A helical minibinder against a DUF1905 domain

The starting design was a 90-residue minibinder that laid three helices against a DUF1905 domain-containing protein from Bacteroidota. Every structure and effect on binding described here is a prediction, presumably a sensible estimate, but never measured.

Target sequence: MYEFSAKVWQHTTPGGWYFVTLPQDMSKEIKLYFGKQEEGWGRMKVTALIDNYKWSSAIWFDSKSETYVLPVKAEVRKKFNIDANSEINIKLWV

Starting binder sequence: MTEEEKKKLIFDLSHDVQFLFIEIITGYWDMGRFEEADRMAKFESDAAAALDKMNLEEKIKTLKTLKAELKKLRAEVRAAFEEWDHHHHQ

Structure prediction before any mutation:
């Protein structure tokens, strides 16, 4: 189980999707212990939690930053009134 | 192109392709189109495996084609999401 706070960012504008970036040290640890589970372009299944709301998702390893990115789906953003630059606390299970 | 220039182009194209896959898969998932999301995830896995077997020139050609096709699909997914969102939100 991993827990972190991150700022939400939008990949492209307009109409792009919303993400958080995992901390670099946490990303390196995940890569080390679970990196063999990656498929495609670095995709790994996760369960995410904000407050009491859990959802199934994935993280992808971004080779440019050497961090994992997590998409923040529209349902979650509407539930918690999240937009770009919102800071959120997330718990993840690989 | 030099070998270094080819490798840099492959890295950049691959990064663009990565985010196209992320957005398409996430868009289908958001709309509850789980079968389509699963097919795209499988395609991502298969495409990555195929690319690993290619030389630098083949990778560049394939990534350019893949990027163009995924950009079209992302546009379709974004349009579908906007319509879906309109029916489920204000």
């Amino acid at each position: 189980m991993y827990e972190f706070s991150a700022k939400v960012w939008q990949h492209t504008t307009p109409g792009g999707w919303y993400f958080v970036t995992l901390p670099q040290d946490m990303s390196k640890e995940i890569k080390l212990y679970f990196g063999k589970q990656e498929e495609g372009w670095g995709r790994m299944k996760v369960t995410a939690l904000i407050d009491n709301y859990k959802w199934s998702s994935a993280i992808w390893f971004d080779s440019k930053s050497e961090t994992y990115v997590l998409p923040v789906k529209a349902e979650v953003r509407k539930k918690f009134n999240i937009d770009a630059n919102s800071e959120i606390n997330i718990k993840l299970w690989v | 192109m030099t070998e270094e220039e080819k490798k840099k182009l492959i890295f950049d194209l691959s990064h663009d392709v990565q985010f196209l896959f992320i957005e398409i898969i996430t868009g289908y998932w958001d709309m509850g189109r789980f079968e389509e999301a699963d097919r795209m995830a499988k395609f991502e896995s298969d495409a990555a495996a195929a690319l690993d077997k290619m030389n630098l020139e083949e990778k560049i050609k394939t990534l350019k084609t893949l990027k163009a096709e995924l950009k079209k699909l992302r546009a379709e997914v974004r349009a579908a999401f906007e319509e879906w969102d309109h029916h489920h939100h204000q």

The binder's first helix ran across an aromatic surface formed by the target's W9, W17, F19 and W60. Its second helix faced the target's E39 to R43, where W41 was surrounded by side chains from all three helices. The third helix also reached the target loop around G15. Each trial was made on the best design so far, the incumbent, and compared with it.

In trial 1, V17D was predicted to be neutral. Aspartate rested against the target's W41 as valine had, so this first-helix position apparently tolerated a charge. The starting design remained the incumbent.

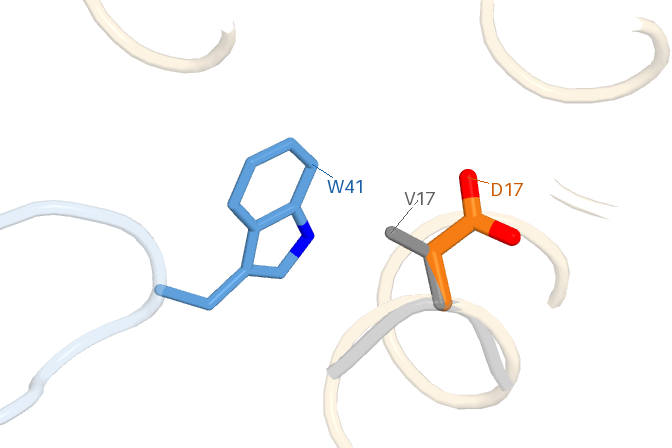
V17D beside the target's W41, with the old side chain in gray, the new one in orange and target residues in blue. In every panel, a dashed line is a polar contact in that particular model; the discussion ignores those that don't recur across predictions.

Trial 2 combined S14A and E44R, and the modelled interaction became much weaker. The binder's E44, on the second helix, had formed a salt bridge with the target's R43 and hydrogen bonds to W60 and the W41 backbone. Arginine lost these, bonding to the target's G40 backbone instead, and brought a positive charge up against R43. Alanine at binder position 14 lost a backbone hydrogen bond to W41. Charge repulsion was a plausible cause, although the two substitutions were not separated.

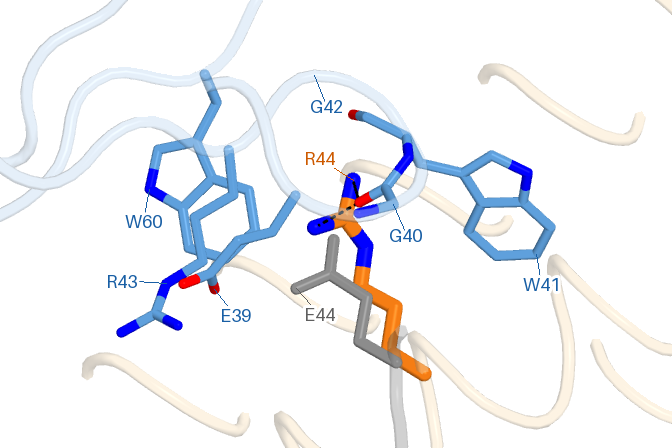
E44R with the target's G40, W41, R43 and W60.

A48S, in trial 3, left predicted binding essentially unchanged. Serine preserved alanine's contacts with the target's G40 and W41 and added a hydrogen bond to the G40 backbone. The new bond may only have repaid the cost of taking a hydroxyl out of water.

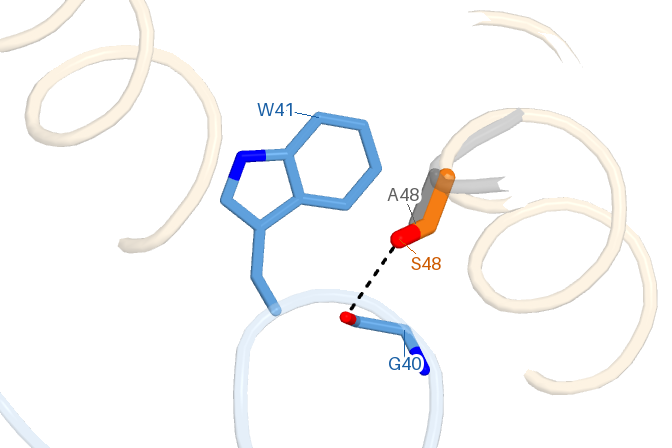
A48S next to the target's G40 and W41.

Trial 4, H15Q, was level with the incumbent by the score. Glutamine kept histidine's hydrogen bond to the target's D62 but no longer lay against K64, and the bond from the binder's S14 to W41 also disappeared. Neither lost contact seemed essential.

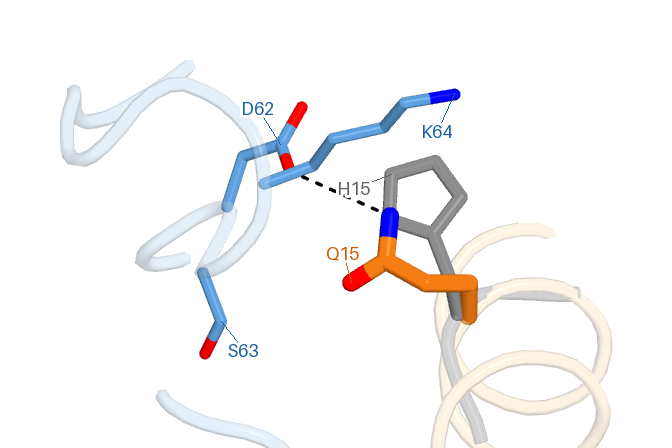
H15Q with the target's D62, S63 and K64.

In trial 5, A48Q made no appreciable difference to the modelled interaction. The longer side chain still met the target's G40 and W41, suggesting spare room at this second-helix position.

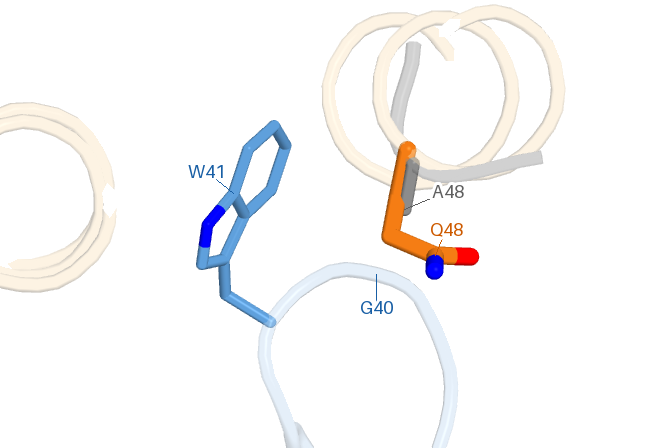
A48Q beside the target's G40 and W41.

Trial 6 paired F11H with Q18I and was predicted to diminish binding sharply. On the first helix, histidine only grazed the target's S63 and K64, where phenylalanine had rested. Isoleucine still touched the target's W41 but could not reproduce glutamine's hydrogen bonds to the backbone of W41 and F61. Leaving those backbone groups without a partner may have been costly, though either substitution could have contributed.

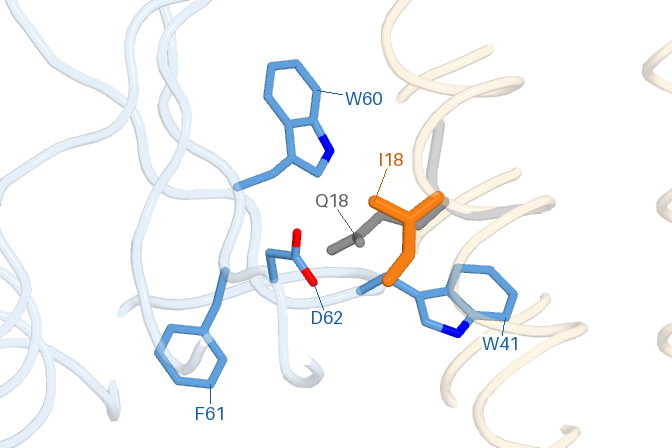
Q18I among the target's W41, W60, F61 and D62.

V17Y and E23Y, in trial 7, were together far inferior by the score. Tyrosine at binder position 17 maintained contact with the target's W41. Tyrosine at 23 exchanged glutamate's hydrogen bond to the target's W17 backbone for one to the G15 backbone, while the binder's R78 lost its bonds to T12 and G15. The added bulk may have disturbed the fit against this target loop, but neither tyrosine was tested alone.

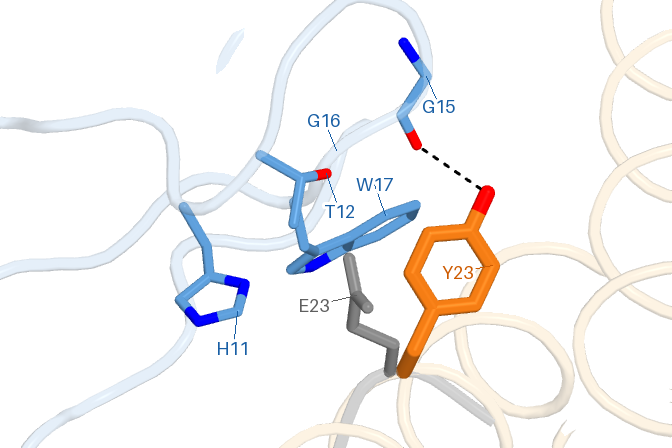
E23Y near the target's T12, G15, G16 and W17.

Trial 8 introduced I22N and D30P, which were predicted to be strongly deleterious. The binder's I22 had nestled against the target's F19 and W60; asparagine left F19 and hydrogen-bonded to R43. The binder's D30 had touched the target's W17, K73 and A74 and bonded to the A74 backbone, whereas proline merely brushed K73. Both a polar group on an aromatic patch and a proline within a helix were credible liabilities.

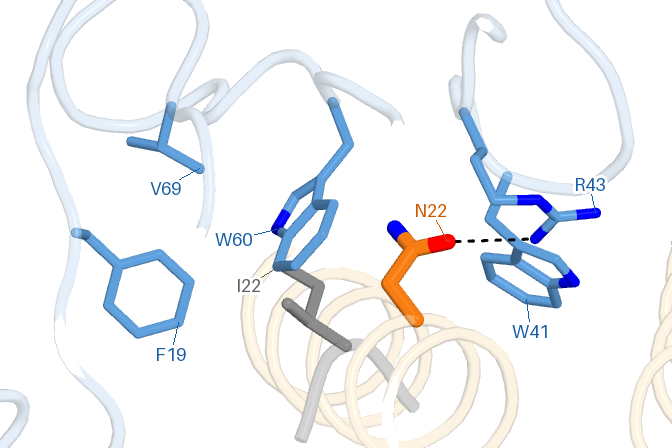
I22N with the target's F19, R43 and W60.

With G27S and E44K in trial 9, the modelled interaction weakened greatly. Serine, like glycine before it, scarcely reached the target's W17. Lysine retained only a contact with the target's W60, giving up glutamate's salt bridge and hydrogen bonds. As in trial 2, a positive charge near the target's R43 was the likelier culprit, though not an isolated one.

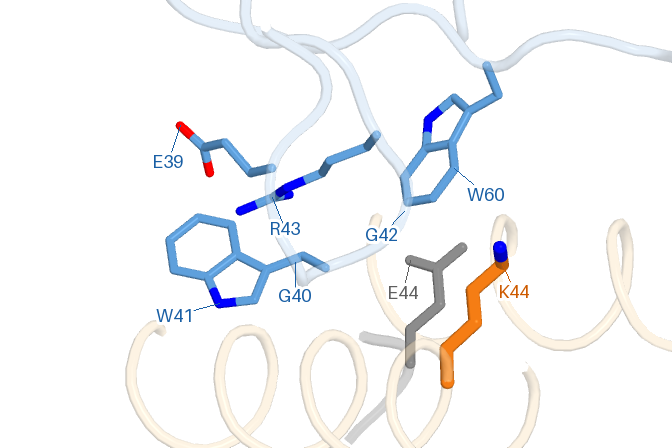
E44K facing the target's G40, W41, R43 and W60.

Trial 10 combined F19Y and R78K and was predicted to boost binding. Tyrosine kept phenylalanine's contacts with the target's W9, H11 and F19 and added a hydrogen bond to D62, as suits a ring with a polar tip at the edge of an aromatic patch. On the third helix, lysine gave up arginine's bonds to the target's T12 and G15 and settled against W17. The binder's E23 also gained a bond to the target's H11, and its W29 reached A58. The credit could not be divided, and both substitutions were carried forward in the new incumbent.

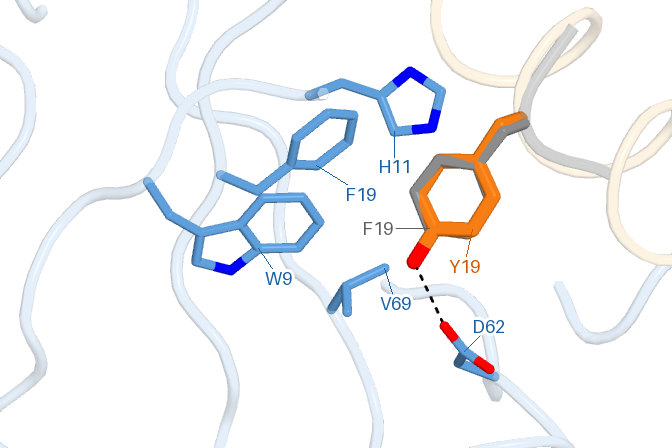
F19Y with the target's W9, H11, F19 and D62.

In trial 11, E44Q with L51N was predicted to diminish binding severely. Glutamine, though shaped like glutamate, touched only the target's W41, and the bonds from the binder's A41 and S45 to R43 vanished as well. Asparagine lost leucine's contact with W41. Both the missing charge and the reduced hydrophobic cover of the tryptophan may have mattered.

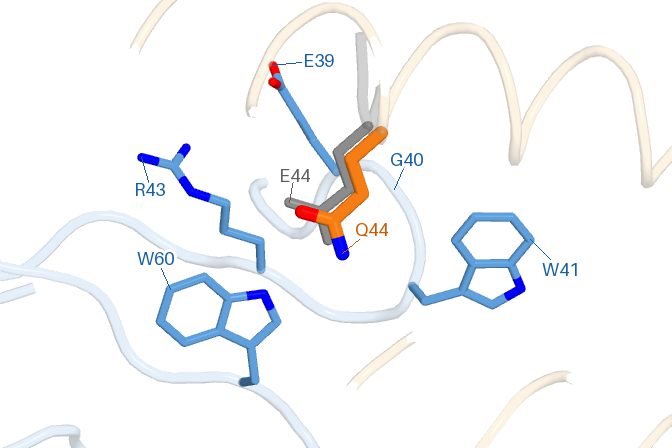
E44Q near the target's W41, R43 and W60.

Trial 12, F11H with Q18K, was inferior by the score. Histidine touched the target's K64 but not S63. Lysine lay along the target's W41 and W60 without glutamine's two backbone hydrogen bonds, and the binder's H15 lost its bond to D62. This again suggested a need for the amide at binder position 18, although the accompanying histidine clouded the inference.

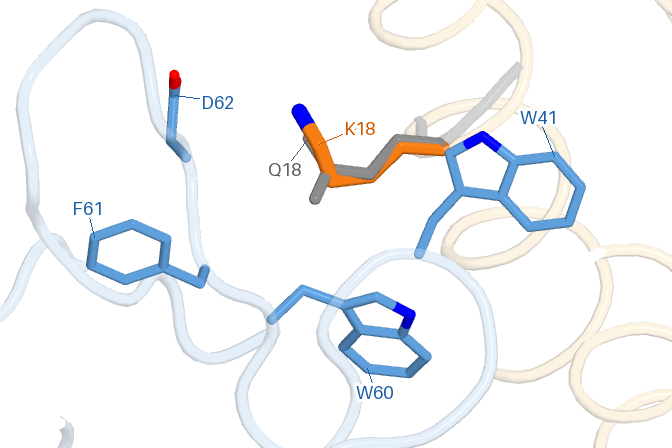
Q18K among the target's W41, W60, F61 and D62.

Trial 13 applied A48S to the current incumbent and was predicted to be neutral. Serine once more added a hydrogen bond to the target's G40 backbone while keeping alanine's contacts, with no evident benefit.

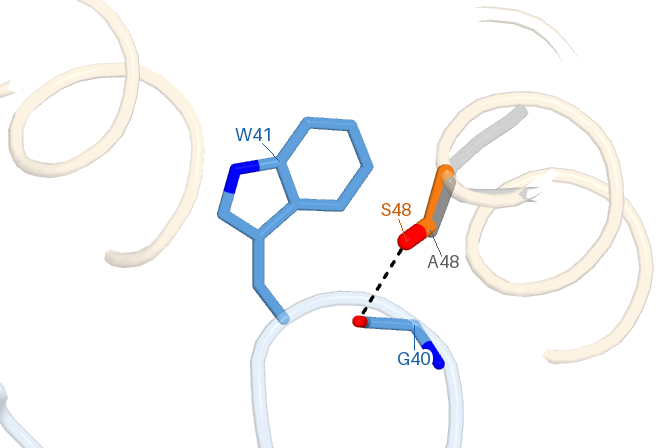
A48S alongside the target's G40 and W41.

In trial 14, Y19D weakened the modelled interaction. Aspartate made only glancing contact with the target's H11, abandoning W9, F19 and D62. It was probably too short to cover the aromatic patch, and its charge was ill suited to the nearby D62.

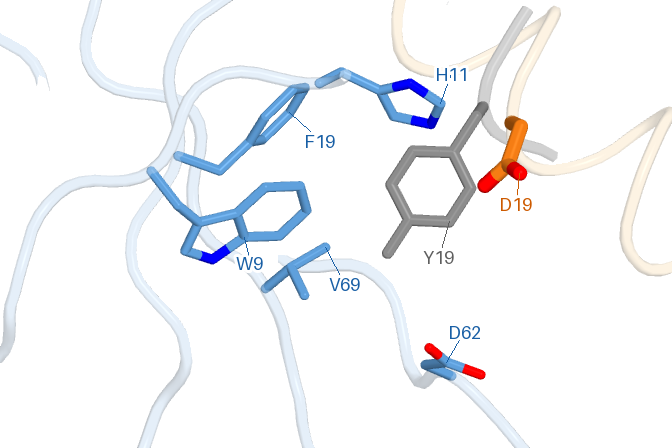
Y19D with the target's W9, H11, F19 and D62.

F11M, in trial 15, neither raised nor lowered predicted binding appreciably. Methionine made no persistent contact with the target, so phenylalanine's contacts with S63 and K64 appeared dispensable. That pointed toward binder position 18 in trials 6 and 12, without clearing histidine at 11.

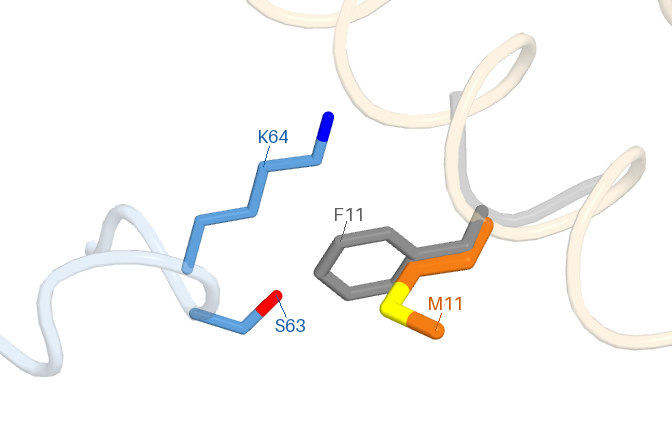
F11M near the target's S63 and K64.

Trial 16, Y19L, was predicted to be deleterious. Leucine still touched the target's H11 and F19 but lost W9 and the hydrogen bond to D62. Hydrophobicity alone seemed insufficient here; taken with trial 14, the result suggested that the reach of an aromatic ring mattered.

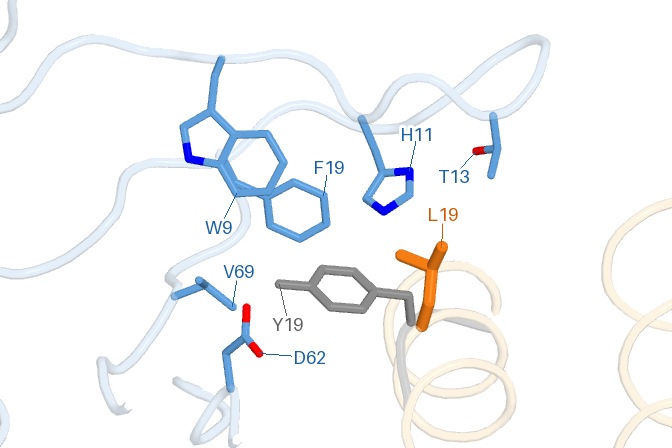
Y19L among the target's W9, H11, F19 and D62.

In trial 17, E44M was predicted to diminish binding. Methionine lay against the target's W41 and W60 and had a backbone hydrogen bond to W41, but lacked the salt bridge to R43 and the bond to W60. As a single substitution, it gave direct support to the idea that this pocket preferred a carboxylate.

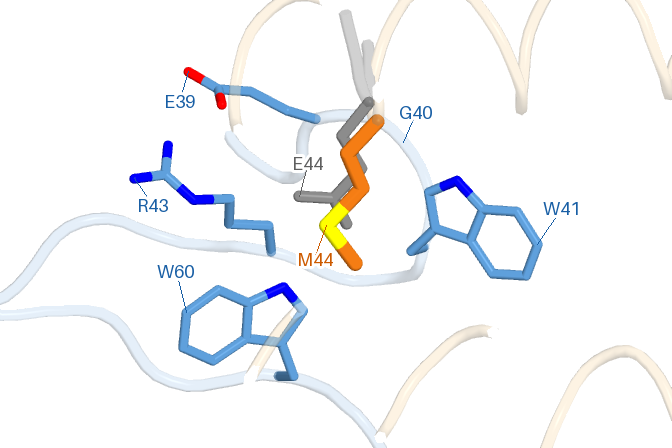
E44M with the target's W41, R43 and W60.

Trial 18, T26A, was predicted to be beneficial. Alanine touched the target's W17 and P71 just as threonine had, so the contacts did not explain the gain. A smaller side chain may have fitted more comfortably, and alanine generally favors a helix more than threonine does. The substitution was kept.

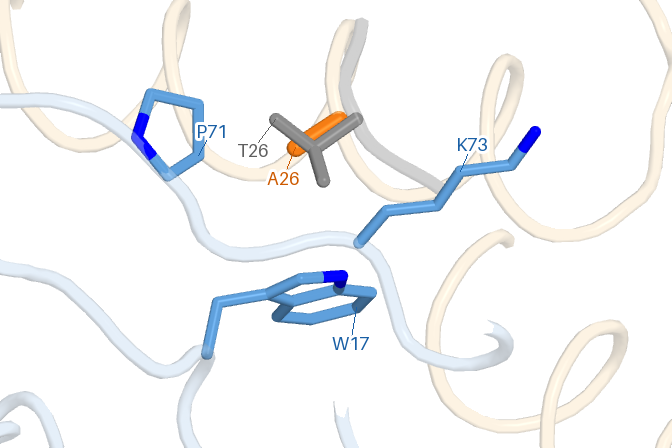
T26A beside the target's W17, P71 and K73.

The best design overall therefore carried F19Y, T26A and R78K. It was far superior to the starting design by the score, and its interface was predicted with confidence.

Final binder sequence: MTEEEKKKLIFDLSHDVQYLFIEIIAGYWDMGRFEEADRMAKFESDAAAALDKMNLEEKIKTLKTLKAELKKLRAEVKAAFEEWDHHHHQ

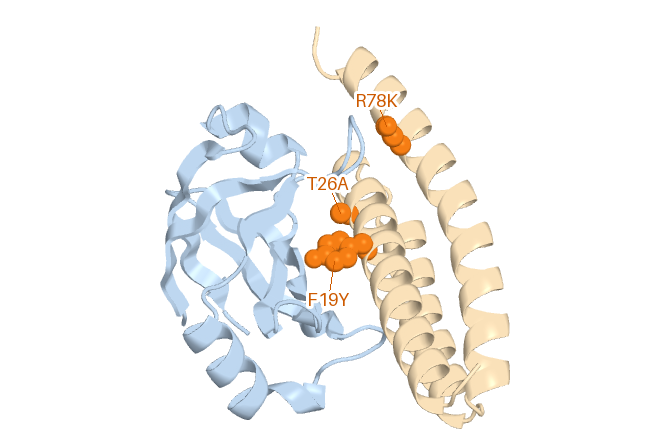
The whole final complex, with the target in pale blue, the binder in pale orange and the side chains that differ from the start as orange spheres.

The predictions favored a binder that covered this target's exposed aromatic rings while pairing with the polar groups among them. The clearest preferences were glutamate at binder position 44, facing the target's R43, W41 and W60; tyrosine at 19, spanning the target's W9, H11, F19 and D62; and alanine over threonine at 26, against W17 and P71. On the less certain evidence of paired substitutions, they also favored the binder's Q18 for backbone hydrogen bonds, I22 and L51 for hydrophobic cover, and E23 and D30 for polar contacts around the target's W17 and A74. Lysine at binder position 78 accompanied a predicted gain but was never tested alone.

Binder positions 11, 15, 17 and 48 each tolerated some change, and an extra hydrogen bond did not by itself improve predicted binding. The predictions argued against removing or reversing the charge at binder position 44, against replacing the ring at 19 with a shorter side chain and, more tentatively, against added bulk at 17 and 23 together or a proline in the first helix.